Mutating a nanobody against heat shock protein HspQ

The target was the heat shock protein HspQ from Planctomycetota.

Target sequence: MRKVEGDSMTGGDDEIFDDLPRFVPGQLVRHRRYGYRGVVVDFDMRCQADDDWYRSNRTQPDRDQPWYHVLADGSSAVTYAAESSLEDDVISAPVRHPVVDRFFEPFDSGAGRYDRNDQPWQGWMQS

Starting nanobody, numbered sequentially along the chain: QVQLVESGGGLVQPGRSLRLSCAASGYAIGTFSMAWYRQAPGKQRELVASIDYLGSTDYADSVKGRFTISRDNGKNTVYLQMNSLKPEDTAVYYCNVPGDIYWGQGTQVTVSS

Folding the sequences together gives this model.
Amino acid sequence: MRKVEGDSMTGGDDEIFDDLPRFVPGQLVRHRRYGYRGVVVDFDMRCQADDDWYRSNRTQPDRDQPWYHVLADGSSAVTYAAESSLEDDVISAPVRHPVVDRFFEPFDSGAGRYDRNDQPWQGWMQS
Amino acid sequence: QVQLVESGGGLVQPGRSLRLSCAASGYAIGTFSMAWYRQAPGKQRELVASIDYLGSTDYADSVKGRFTISRDNGKNTVYLQMNSLKPEDTAVYYCNVPGDIYWGQGTQVTVSS
């Protein structure tokens, strides 16, 4: 869902009406540069990473777009990726990840996606 | 479960070499892009070297020609060979999948006379 809550009278075109996330939780994605596939577990409408993490990124994609938390297939990695860095995954196969079963119902092979359960995603977890 | 564990750090004199290892458990790293980062006290974490899933490598300017990233899929391990070490290379070194939000403990490298 879009932001604009609490300020419906200001109507800035750049902010809101056309600013939908391209991907949704449960959707399979592939990273255009790094080649991994994964499942979107959550997203932010703009980058929530601190400056230290963001500057460590090689490409530093625009912060002012949706950014997605992704469970990377075949790993324990939880990546954070800009919308511009992702594309639809065409393999339509389950994701191997230690926590995928915590956040999703079993893979829907007919739909080629997962369905999100009610477990909250904690966002950025600094460890 | 699935982890990346850095090792091989230590105290060495300037001009010497060290080889860092990043051992993966729980998945095969040969299908991933991997990177080494470092963080000196009071400084920002910086990308040092990367090796993409196709084997292409890239390096920060400050280490180019001195450091080499490589991987051995048979041992499920990524390496950072660090030659001609300088005091400025003193840092905790971290291995990770690019974009991963979680960091391990890293391995300390100290270059001091």

All structures and binding effects described here were predicted by computation, and none was measured experimentally.

The first variant changed V to Q at position 97 and Y to P at position 102, both in CDR3, and the predicted effect was strongly negative. The original residues had rested against target A77 and V78, but the variant could not be placed reliably. Lost hydrophobic packing or a backbone constrained by proline may have been responsible. The starting design remained the template, the best design so far.

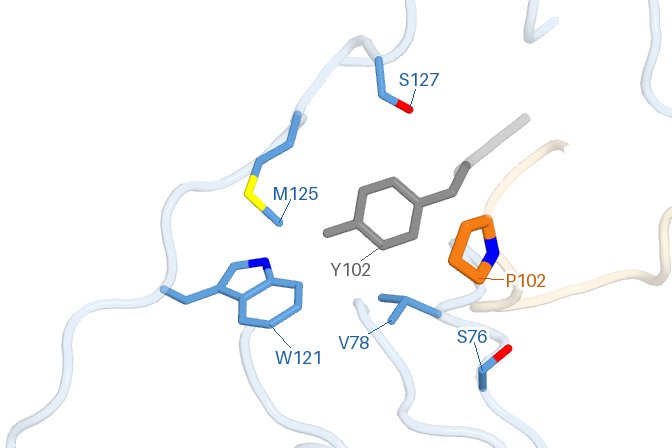
Y to P at position 102, overlaid on the earlier pose near target S76 and V78, with the old side chain gray, the new orange and target residues blue. Throughout, dashed lines are the polar contacts of just the one model drawn; a bond that most other predictions lack is treated as absent in the text.

Changing G to Q at position 26 in CDR1 and P to V at position 98 in CDR3 had a positive predicted effect. Position 26 still made no steady contact, and valine met target Y34 as proline had. Binder I101 gained packing against target Y80, while binder V2 left target S75 and S76. Neither mutation's own contacts explained the gain. This variant became the template.

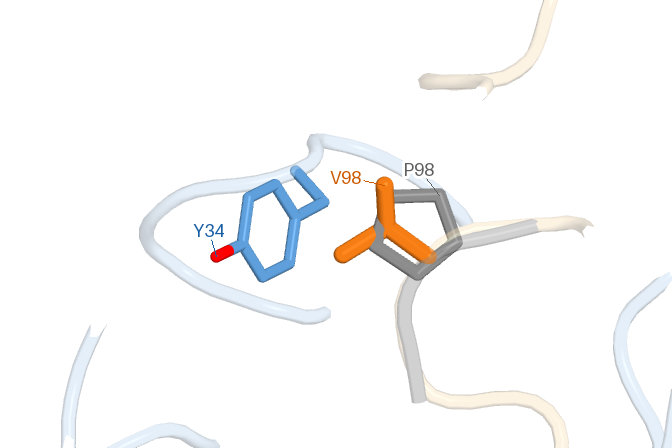
P to V at position 98, beside target Y34.

For S to D at position 33 in CDR1 with G to A at position 99 in CDR3, the predicted effect was strongly negative. Serine had touched target Y34, and glycine had formed a backbone hydrogen bond with target Y80. No dependable complex emerged, perhaps because the added charge or methyl group did not fit.

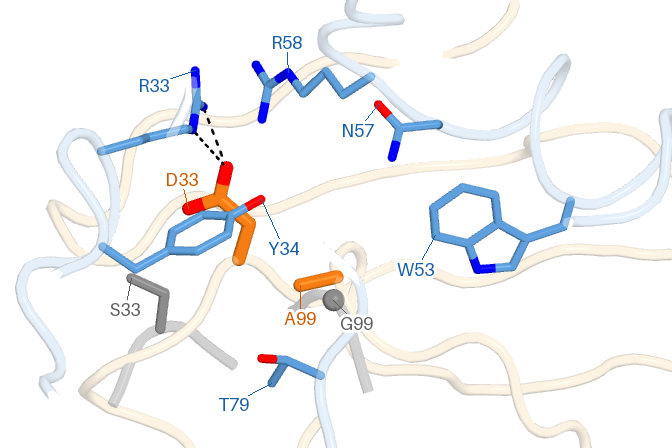
G to A at position 99 and S to D at position 33, near target Y34, W53 and T79.

Two CDR1 mutations, A to G at position 28 and F to M at position 32, gave a negative predicted effect. Position 28 only grazed target G74 either way. Methionine kept target Y36 but lost G74 and S75, suggesting that a flat ring covered this patch better. New contacts elsewhere did not compensate.

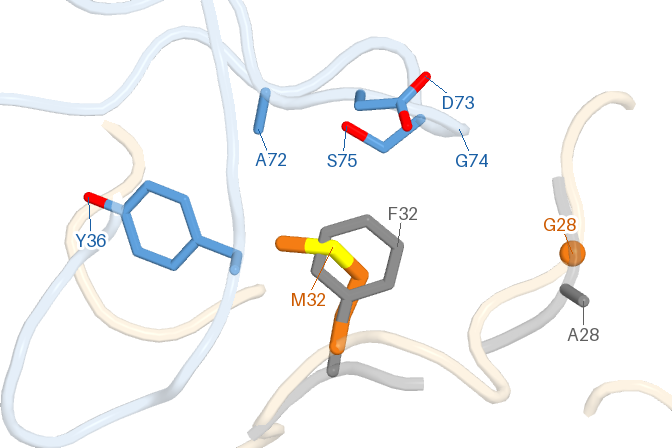
F to M at position 32 and A to G at position 28, near target Y36, G74 and S75.

With F to Q at position 32 and Y to E at position 53 in CDR2, the predicted effect was strongly negative. The two rings had covered target Y34, G35, Y36, G74 and S75. Their polar replacements probably could not reproduce that packing, and the nanobody's placement became uncertain.

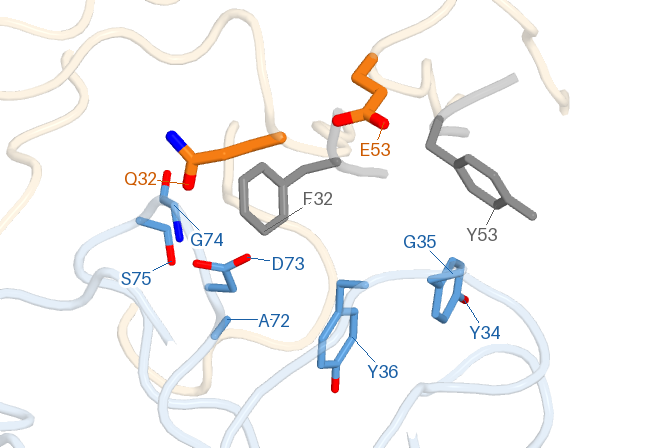
F to Q at position 32 and Y to E at position 53, near target Y34, Y36 and G74.

The next variant combined V to P at position 98 with D to N at position 100, and its predicted effect was positive. Proline retained target Y34. Asparagine kept the packing on target A77 and the hydrogen bond to the target V78 backbone, although a backbone bond to target W53 disappeared. No new contact explained the gain; removing a charge beside the target backbone may have helped. Both mutations were carried forward.

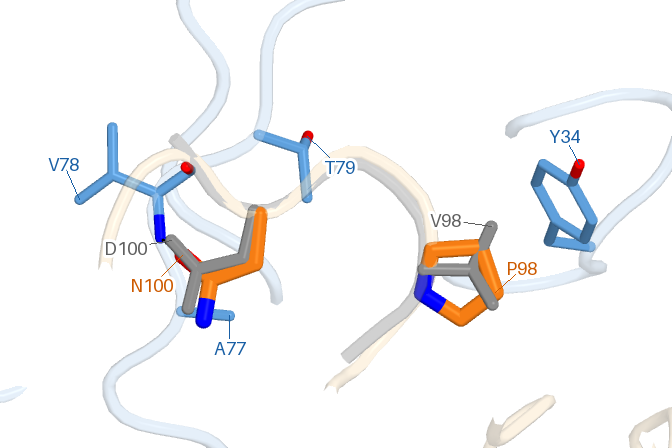
D to N at position 100 and V to P at position 98, near target Y34, A77 and V78.

In CDR1, Y to T at position 27, A to T at position 28 and T to R at position 31 together had a positive predicted effect. Binder Q26 and T27 now hydrogen-bonded to the backbone of target S76, and binder T28 to that of target G74. Binder F32 also reached target A72, while the arginine made no steady contact. The loop seemed to fit more closely, and this variant became the template.

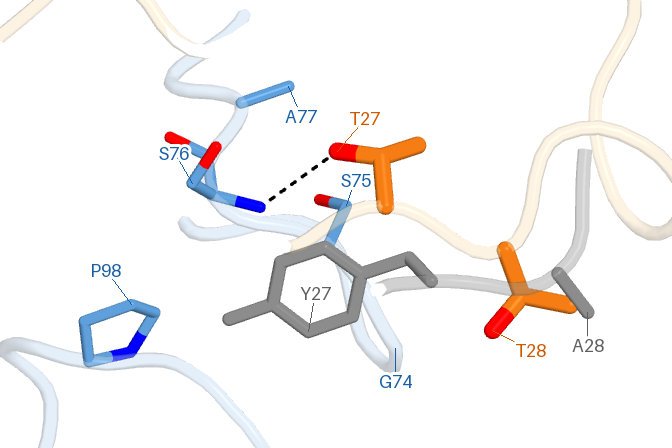
Y to T at position 27 and A to T at position 28, near target G74, S75 and S76.

Pairing D to N at position 58 in CDR2 with P to V at position 98 produced a large negative predicted effect. Aspartate had formed a salt bridge with target R58, and proline had contacted target Y34; now no convincing arrangement was found. Because valine had been tolerated earlier, the lost charge was the likelier cause, though it was not tested alone.

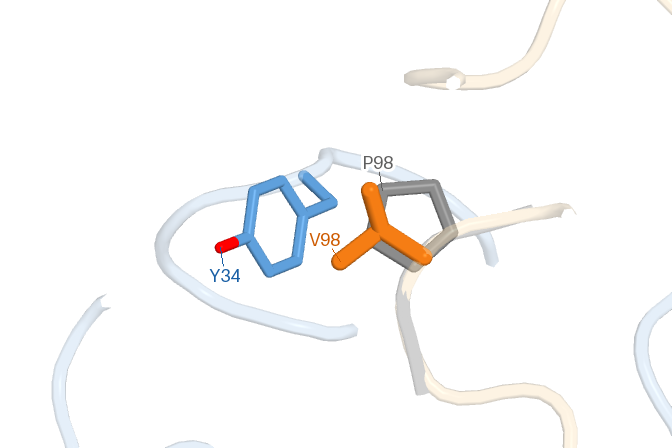
P to V at position 98, with target Y34.

When I to F at position 101 accompanied Y to F at position 102, the predicted effect was strongly negative. Isoleucine had lain against target V78 and W124, and tyrosine against target V78 and Q126. A bulkier ring at 101 or the missing hydroxyl at 102 could explain why the variant had no reliable placement.

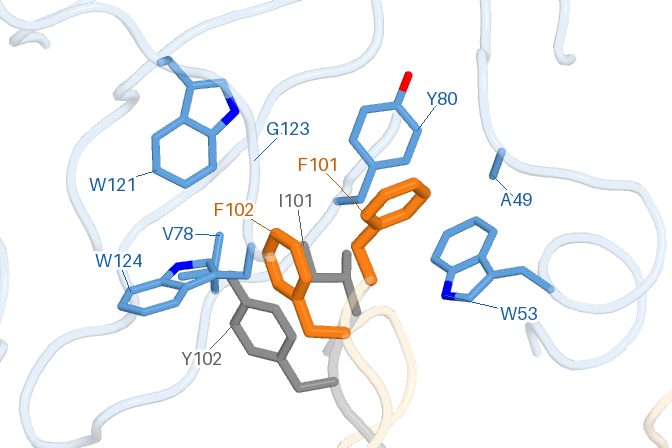
I to F at position 101 and Y to F at position 102, near target V78, Y80 and W124.

Mutating F to D at position 32 and Y to W at position 102 had a strongly negative predicted effect, leaving the complex ill defined. A short acid probably could not replace the ring covering target Y36, A72, G74 and S75, and tryptophan may have crowded target V78.

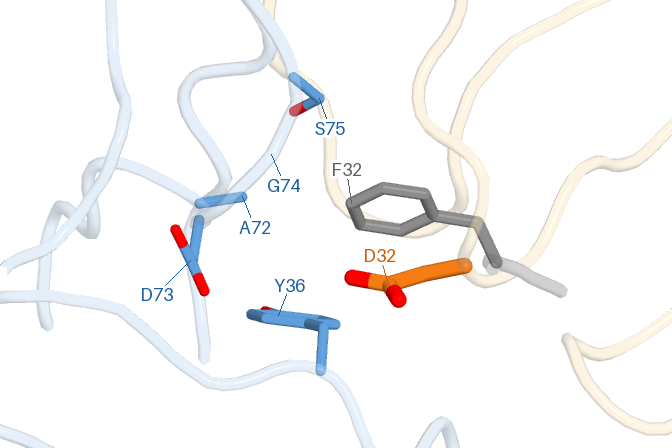
F to D at position 32, near target Y36, A72, G74 and S75.

The predicted effect of N to D at position 100 with I to S at position 101 was strongly negative. The template residues had held target W53, A77, V78 and W124, whereas the variant found no trustworthy fit. Restoring the charge and removing hydrophobic bulk could both have contributed.

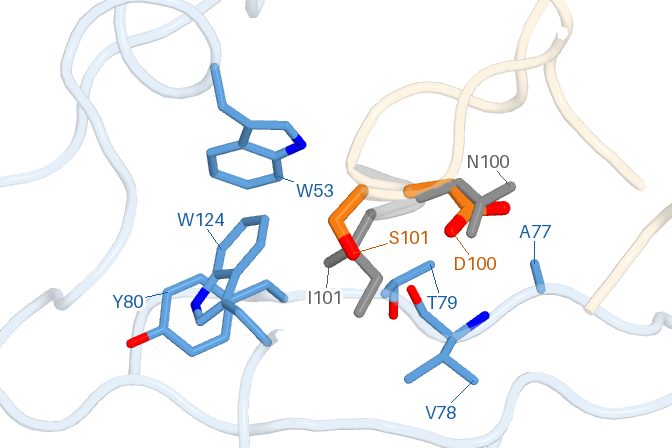
I to S at position 101 and N to D at position 100, overlaid on the earlier pose near target A77, V78 and W124.

Another variant carried I to L at position 101 and Y to F at position 102, with a large negative predicted effect. Leucine kept isoleucine's contacts and added target W53 and Y80, while phenylalanine kept target V78 but lost Q126. These modest shifts did not explain the size of the setback.

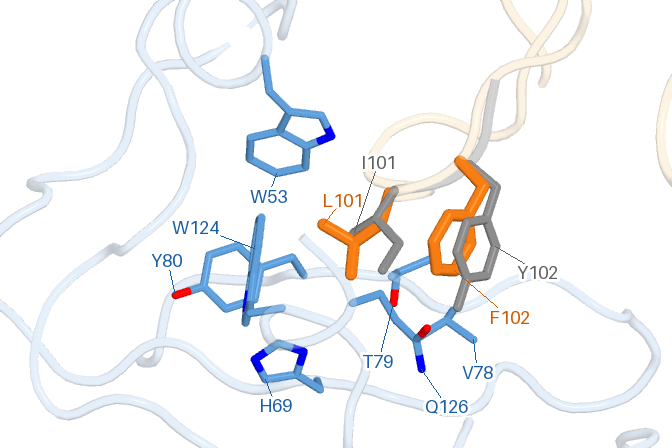
I to L at position 101 and Y to F at position 102, near target W53, V78, Y80 and Q126.

Three reversions, Q to G at position 26, T to Y at position 27 and N to D at position 100, had a strongly negative predicted effect. CDR1 lost its hydrogen bonds to target G74 and S76, and binder F32 lost target A72. Aspartate made the same contacts as asparagine, so any cost at that position presumably came from its charge.

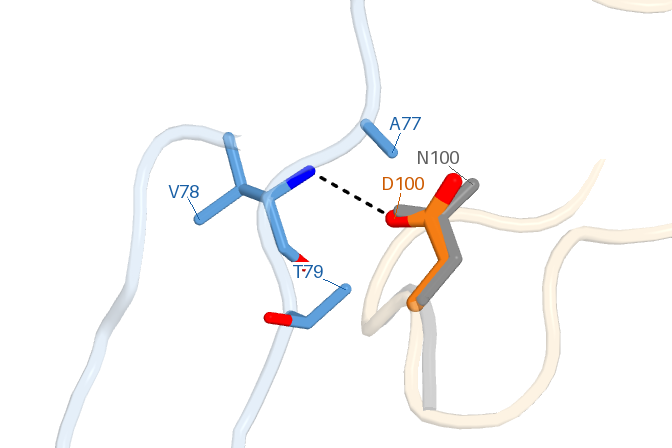
N to D at position 100, near target A77, V78 and T79.

For T to M at position 27 with P to L at position 98, the predicted effect was positive. Methionine stayed against target S75, and leucine spanned target Y34 and R58. Binder S33 gained a hydrogen bond to the target Y34 backbone, and binder I101 reached target W53. These additions apparently outweighed the loss of CDR1's hydrogen bonds to target G74 and S76. The variant became the template.

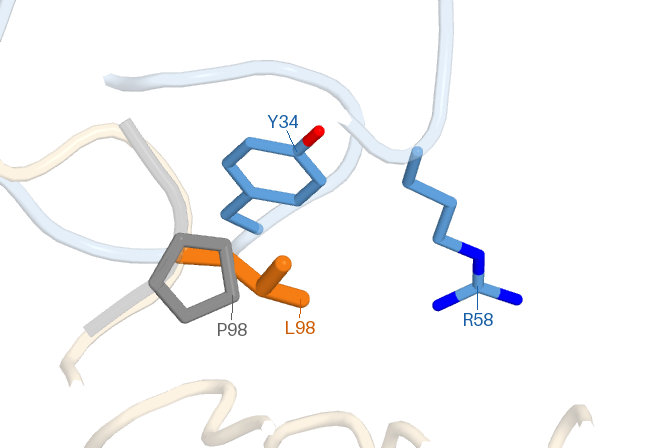
P to L at position 98, with target Y34 and R58.

Introducing Y to F at position 53 and L to F at position 98 gave a strongly negative predicted effect. Both positions kept their packing partners, but without its hydroxyl, residue 53 lost a hydrogen bond to target R30. Binder Q44 also lost its bond to target D52, and binder I101 left target W53, perhaps displaced by the larger residue at 98. A regained salt bridge to target R58 did not compensate.

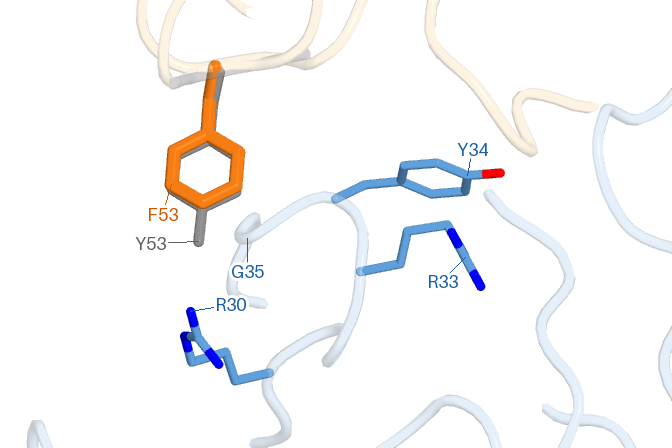
Y to F at position 53, near target R30, Y34 and G35.

With D to S at position 58 and G to M at position 99, the predicted effect was strongly negative. The aspartate only brushed target R58 in this template, whereas the glycine backbone bonded to target Y80. No reliable complex was predicted, as with alanine at 99 earlier, suggesting little room for a side chain there.

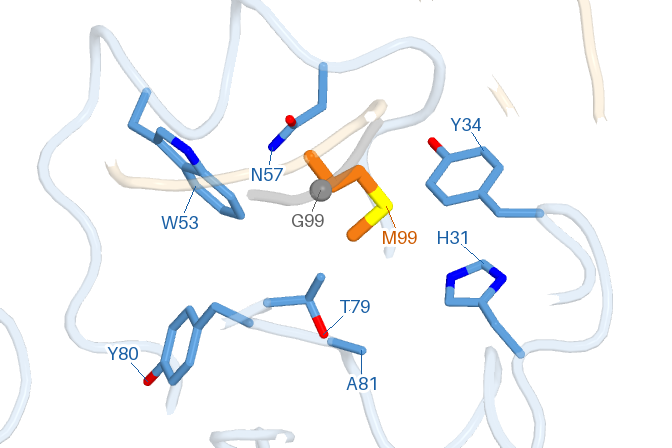
G to M at position 99, overlaid on the earlier pose near target Y34, W53 and Y80.

The best design was therefore the template carrying Q26, M27, T28, R31, L98 and N100. Its interface was modelled with confidence, and the predicted effect relative to the start was strongly positive.

Final sequence: QVQLVESGGGLVQPGRSLRLSCAASQMTIGRFSMAWYRQAPGKQRELVASIDYLGSTDYADSVKGRFTISRDNGKNTVYLQMNSLKPEDTAVYYCNVLGNIYWGQGTQVTVSS

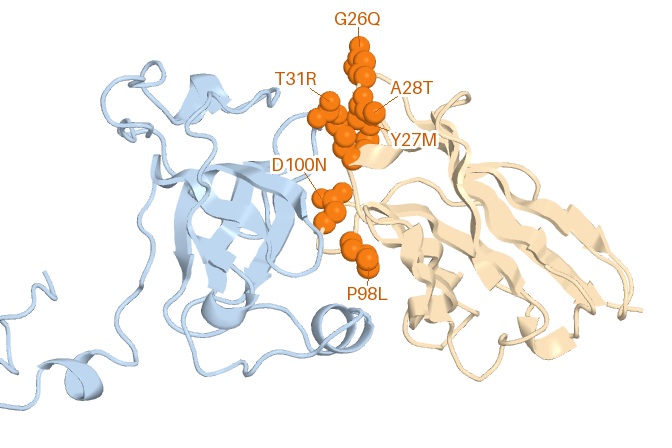
The final complex, with the target pale blue, the binder pale orange and side chains that differ from the start as orange spheres.

The predictions favored a binder whose CDR3 backbone hydrogen-bonded to target V78 and Y80. The preferred loop had valine at 97, leucine at 98, glycine at 99, neutral asparagine at 100, isoleucine at 101 and tyrosine at 102. Around it, binder F32 laid a ring against target Y36, G74 and S75, the small S33 bonded to target Y34, and binder Y53 supplied both aromatic packing and a hydroxyl for target R30. Position 27 accepted quite different side chains.

Because mutations always came in groups, these individual preferences remained inferences. The predictions disfavored variants with acids at binder positions 32, 33, 53 or 100, with no ring at 32, or with a side chain at 99, and even those with conservative replacements at 53, 101 and 102.